The chemical problem at this site is to cover nonpolar side chains on several helices and strands while accommodating the charged groups among them. The target is an NAD(P)-dependent oxidoreductase from Actinomycetes, and the binder is an 88-residue miniprotein.

Target: MPYGKEPIATYSDGVAVIVAAMRRHGVRRLVAVSSSALDPRPYPDAGFLFNRVLRPYVVKVLGRTTYDDMRRMERAIVASEVDWTIVRPGGLYDLPEATDYTLVEGRAEGRFTARADLAASLLRLLDDDRFVHRTVGVMTTVANPTVLQLIRREAFAKR

Starting binder: SKKRRKKFLKLIRKFLFAVLKAIKEVRKDDSLSDKEKKKKLRKKIEKVLVKYLRKAQQLGFGIVFVVPHTKRFVKIPKKLKKFAEDVN

All structures and binding outcomes here are computed, and none has been measured. Each variant is compared with its parent, the best design up to that point.

## Positions 46 and 83

The binder is changed by E46L and F83G, and the prediction is severely impaired binding. No reliable pose emerges. In the parent, Glu46 lies against the target's Ala120 and Leu123, while Phe83 covers its Ala21, Met22 and Val27. Losing that ring is a plausible cause, though neither substitution is tested alone.

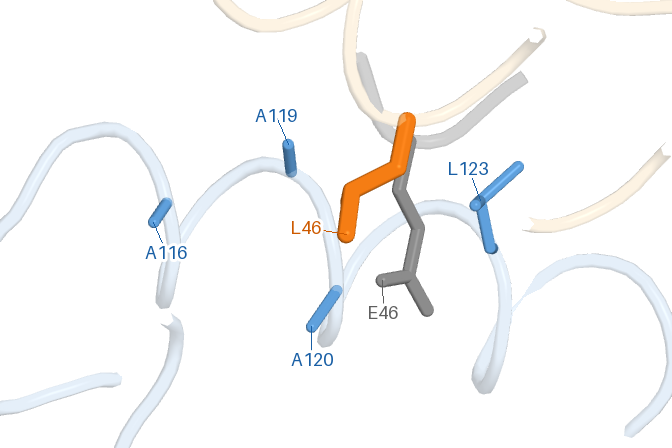
E46L near the target's Ala120 and Leu123, with the old side chain gray, the new one orange and target residues blue. These views use one predicted model apiece and draw its polar contacts as dashes; the text goes by what most predictions agree on, which may be fewer bonds.

## Position 50

With V50S, the parent is predicted to remain much the better binder. Val50, on the second helix, packs against the target's Arg115 and Ala116, whereas the serine variant finds no convincing placement. A small hydroxyl side chain probably cannot replace that nonpolar cover.

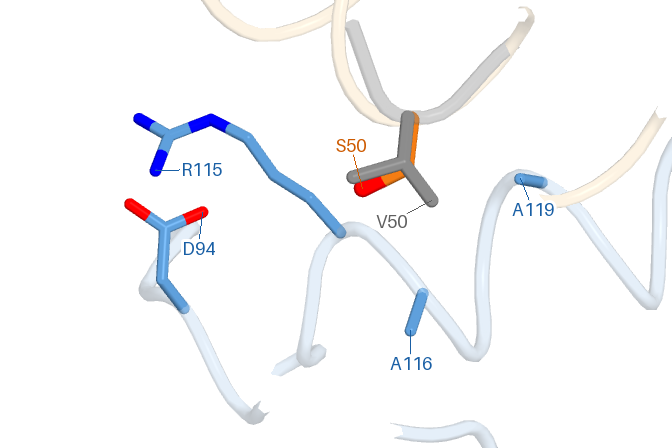
V50S beside the target's Arg115 and Ala116.

## Positions 53 and 60

In silico, L53R with G60N should lower affinity sharply. The pose becomes uncertain. Gly60 hardly meets the target, but Leu53 rests on its Arg115 and Leu118, where arginine would bring like charges together. Asparagine could also strain the binder's loop.

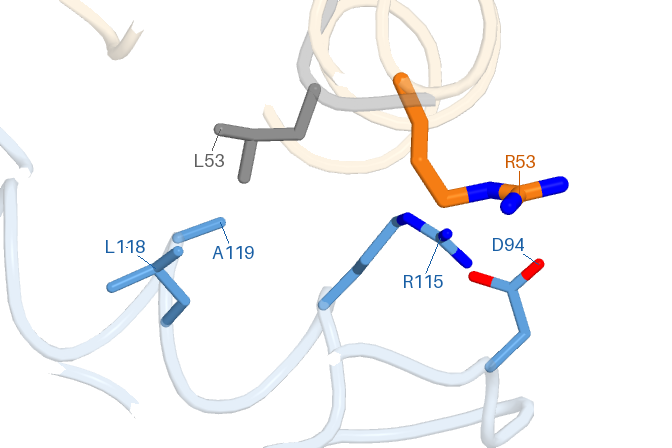
L53R, overlaid on the parent's pose, near the target's Arg115 and Leu118.

## Positions 63 and 82

The variant carrying I63L and K82E has a predicted affinity far above the parent's. Both positions are peripheral before and after, 63 grazing the target's Val33 and 82 its His25, so their own contacts explain little. Elsewhere, the binder's Arg42 gains a hydrogen bond to the target's Ala120 backbone, and Phe73 reaches the target's Val27. Both substitutions are kept.

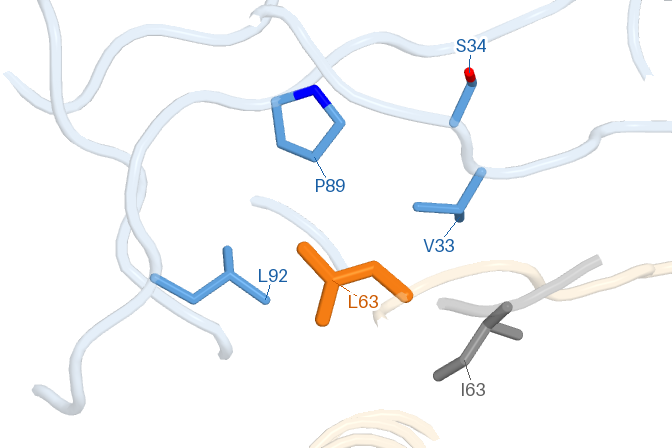
I63L near the target's Val33 and Leu92.

## Position 68

Next comes P68V, and modelled binding improves. Pro68, in the binder's strand, makes only glancing contact; valine packs against the target's Met22, Val27 and Leu30. Its branched side chain and free backbone NH also suit a β-strand, which may help offset two hydrogen bonds lost elsewhere. This becomes the parent.

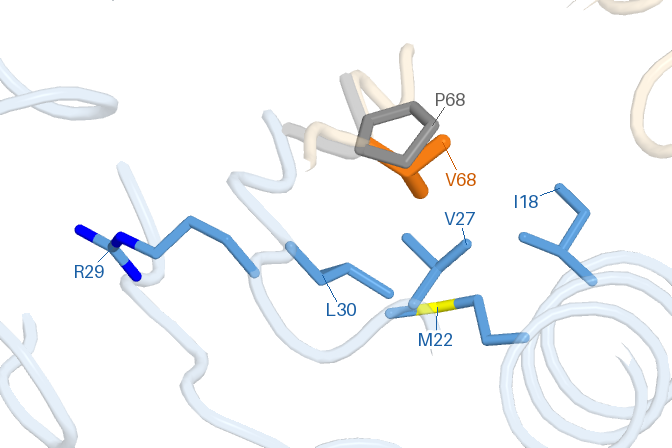
P68V among the target's Met22, Val27 and Leu30.

## Positions 4, 65 and 86

Given R4I, F65M and D86E, the variant is expected to fall far behind the parent. Ile4 gains packing on the target's Thr10, and Glu86 preserves aspartate's bonds to the target's Arg24 and His25. Met65, however, loses phenylalanine's packing and backbone hydrogen bond with the target's Val33, making weakened strand pairing the likeliest explanation.

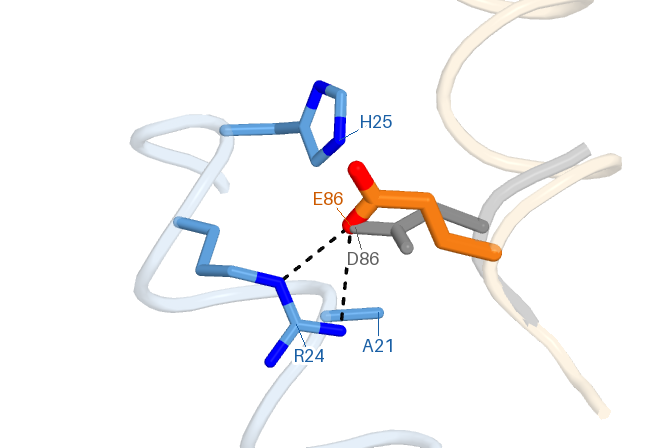
D86E beside the target's Arg24 and His25.

## Positions 9, 64 and 86

Together, L9M, V64L and D86A should lower computed affinity. Each gives something up: Met9 loses the target's Ile18, Leu64 loses its Met70, and Ala86 can form neither the salt bridge to its Arg24 nor the hydrogen bond to its His25. Their separate costs are unresolved.

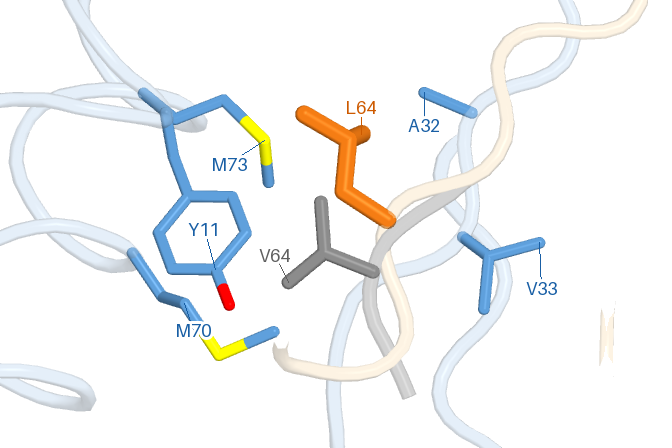
V64L near the target's Tyr11, Met70 and Met73.

## Positions 12 and 65

For I12L with F65Y, predicted affinity decreases. Leu12 still touches the target's Ile18, and Tyr65 retains both packing and backbone bonding with its Val33. The binder's Arg72 loses a hydrogen bond to the target's His25 backbone, but the contacts offer no clear explanation.

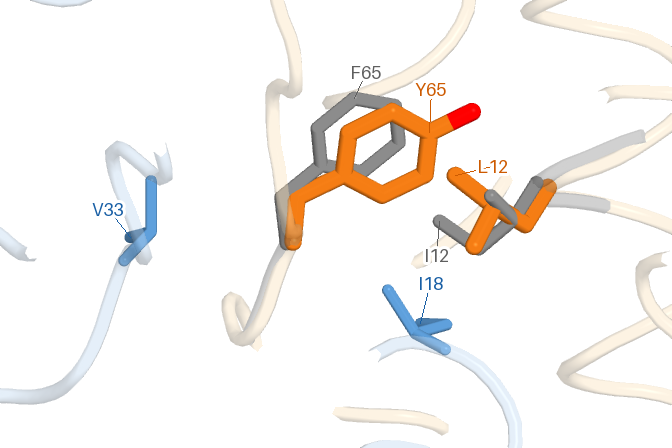
F65Y and I12L with the target's Val33 and Ile18.

## Positions 8 and 53

The binder takes F8Y and L53R, and a large loss of binding is predicted. The complex has no dependable pose. In the parent, Phe8 covers the target's Thr10, Tyr11 and Gly14, and Leu53 its Leu118. Arginine at 53 has now accompanied this result twice, so I suspect it more than the added hydroxyl.

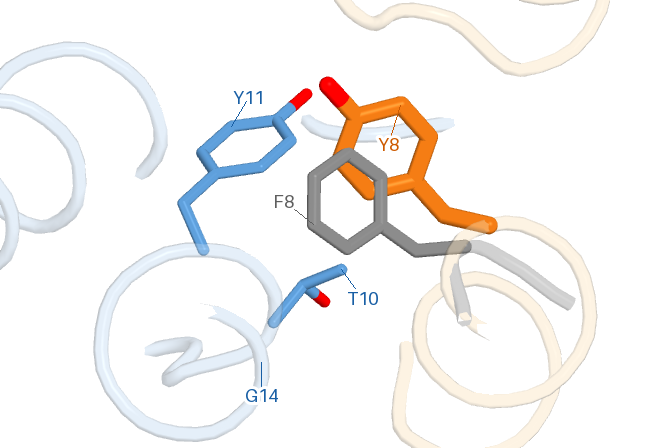
F8Y, overlaid on the parent's pose, by the target's Thr10, Tyr11 and Gly14.

## Positions 4 and 5

If R4H and R5S are made, the variant should roughly match the parent in the model. Arg5's salt bridge to the target's Asp13 disappears, while both new residues pack on its Thr10. Either the ion pair contributes little or the new packing compensates. The parent stays.

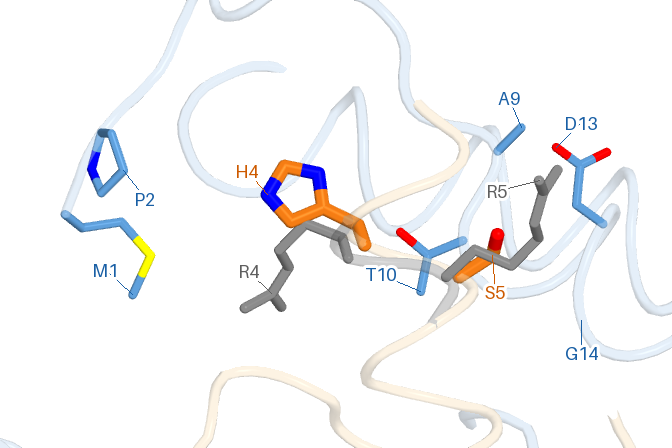
R5S and R4H near the target's Thr10 and Asp13.

## Positions 53, 63 and 65

In silico, L53Y, L63P and F65L should greatly reduce affinity. No trustworthy pose remains. The parent's Leu53 contacts the target's Leu118, Leu63 its Ser35 and Leu92, and Phe65 its Val33. With the helix, loop and strand all altered, the cause cannot be assigned.

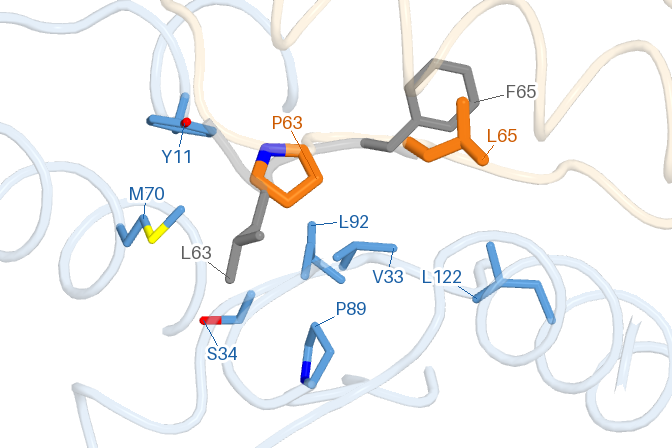
F65L and L63P near the target's Val33 and Leu92.

## Position 54

With R54L, predicted affinity is about level with the parent's. Arg54 forms a salt bridge with the target's Asp94 but also sits near its Arg115. Leucine still packs on Arg115 while removing both attraction and repulsion, which may cancel. It is not retained.

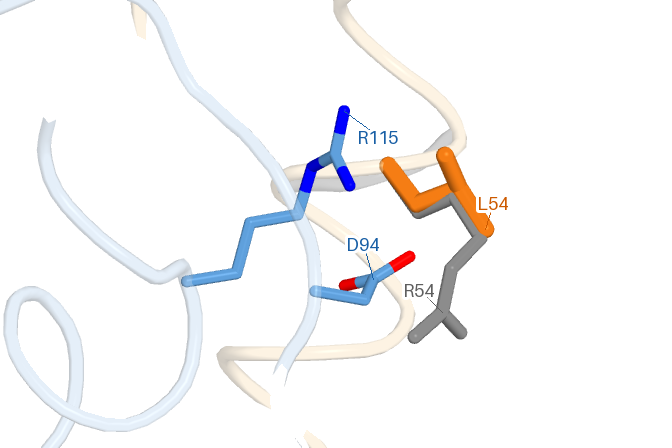
R54L beside the target's Asp94 and Arg115.

## Positions 8, 63 and 72

The binder receives F8W, L63P and R72E, and the computed result is stronger binding. The larger ring of Trp8 keeps the target's Tyr11 and Gly14, trading Thr10 for the more hydrophobic Ile18. Pro63 keeps the target's Leu92 and trades Ser35 for Met70. Glu72 gives up arginine's hydrogen bonds to the target backbone. Better nonpolar packing may account for the gain, though no substitution is isolated. All three carry forward.

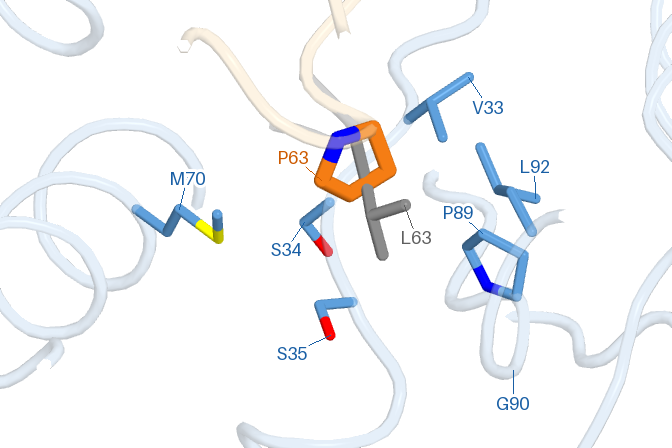
L63P near the target's Ser35, Met70 and Leu92.

## Position 4

If R4M goes in, variant and parent are expected to bind about equally. Arginine and methionine both just brush the target's Thr10, so there is little to gain or lose. Arg4 stays.

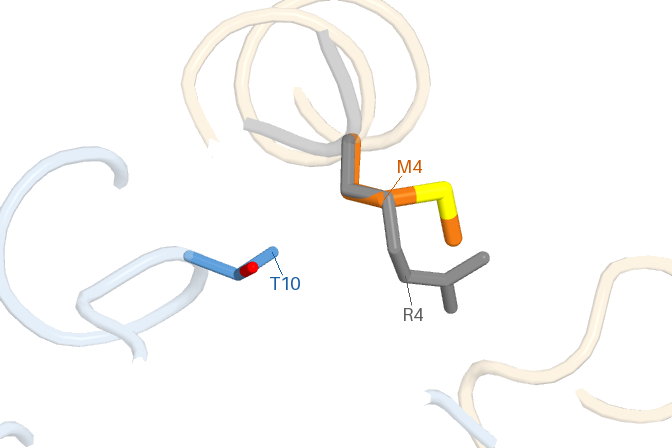
R4M near the target's Thr10.

## Positions 42, 54 and 61

R42N, R54L and F61N should leave computed affinity essentially unchanged. The two arginines' salt bridges, to the target's Asp127 and Asp94, vanish, and residue 61 leaves the target's Tyr11 for its Met1 and Thr66. The binder's Leu53 picks up the target's Arg115 and Leu122, perhaps compensating. The parent is retained.

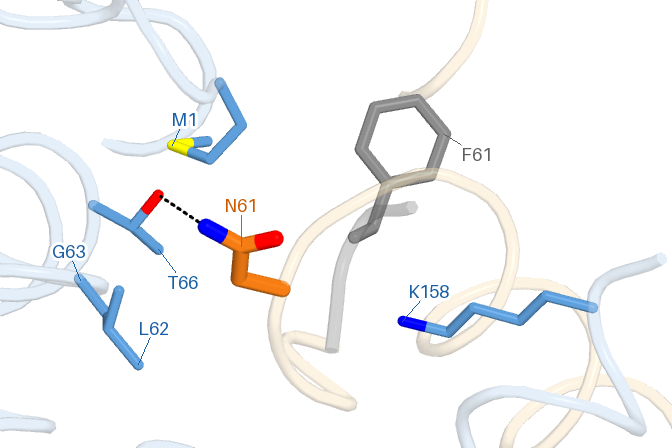
F61N near the target's Met1 and Thr66, with the parent overlaid on the new pose.

## Position 46

For E46Q, predicted affinity stays close to the parent's. Glutamine preserves packing on the target's Ala120 and Leu123 and adds Ala119, suggesting that this contact does not need a charge. Glu46 remains.

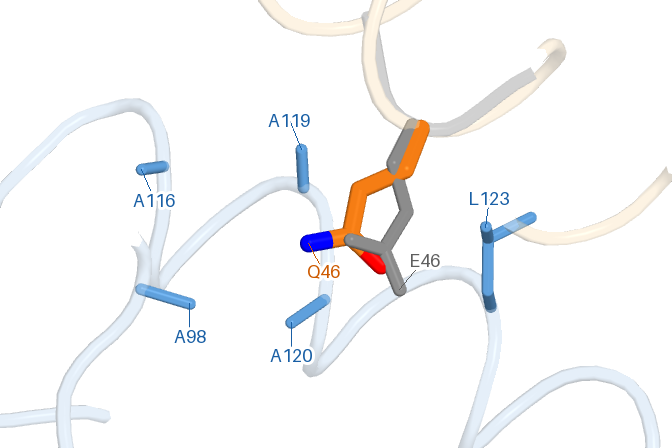
E46Q beside the target's Ala119, Ala120 and Leu123.

## Positions 65, 67 and 69

The binder is changed by F65L, V67K and H69R, and predicted binding suffers badly. The strand slips by two residues: 65 pairs with the target's Val31 instead of Val33, 67 with its Arg29 instead of Val31, and 69 loses steady contact. Lys67 gains a salt bridge to the target's Asp127, but the first helix sheds contacts, including that of Trp8 with the target's Tyr11. The new ion pair apparently cannot make up for the shifted pose.

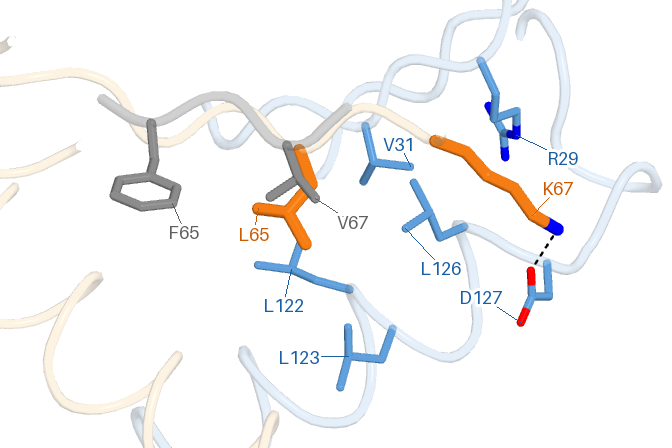
V67K and F65L near the target's Arg29, Val31 and Asp127, with the parent overlaid on the new pose.

## What this target wants

The best design carries F8W, I63P, P68V, R72E and K82E, and is predicted to bind far better than the start, with a confidently modelled interface.

Final binder: SKKRRKKWLKLIRKFLFAVLKAIKEVRKDDSLSDKEKKKKLRKKIEKVLVKYLRKAQQLGFGPVFVVVHTKEFVKIPKKLKEFAEDVN

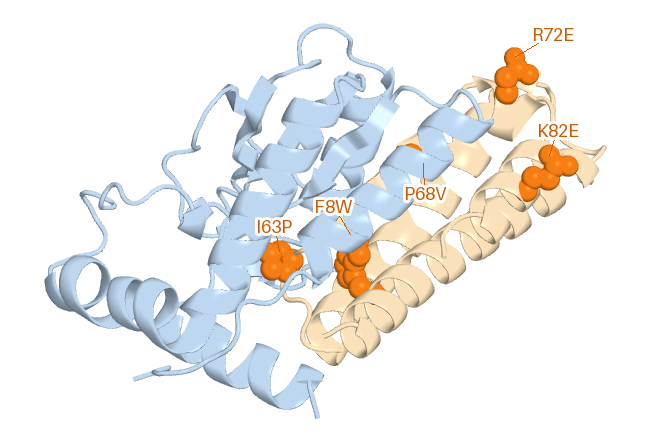
The final complex, with the target pale blue, the binder pale orange and side chains that differ from the start as orange spheres.

The predictions favor a binder strand held in register, with Phe65, Val67 and His69 bonded to the backbone of the target's Val33, Val31 and Arg29. Valine at 68 adds nonpolar packing and is the only improvement isolated to one substitution. Every variant replacing Phe65 fares worse, although always with other changes.

Around the strand, the favored binder offers hydrophobic side chains: Trp8, Leu9 and Ile12 around the target's Ile18; Val50 and Leu53 along its Arg115 to Ala119; Pro63 and Val64 against its Met70; and Phe83 over its Ala21, Met22 and Val27. Asp86 supplies a carboxylate for the target's Arg24 and His25, while binder positions 4, 5, 42, 46 and 54 tolerate losing their charge in the variants with level outcomes.

The models argue against serine at 50 and, less directly, against arginine at 53, glycine at 83 and changes that shift the strand.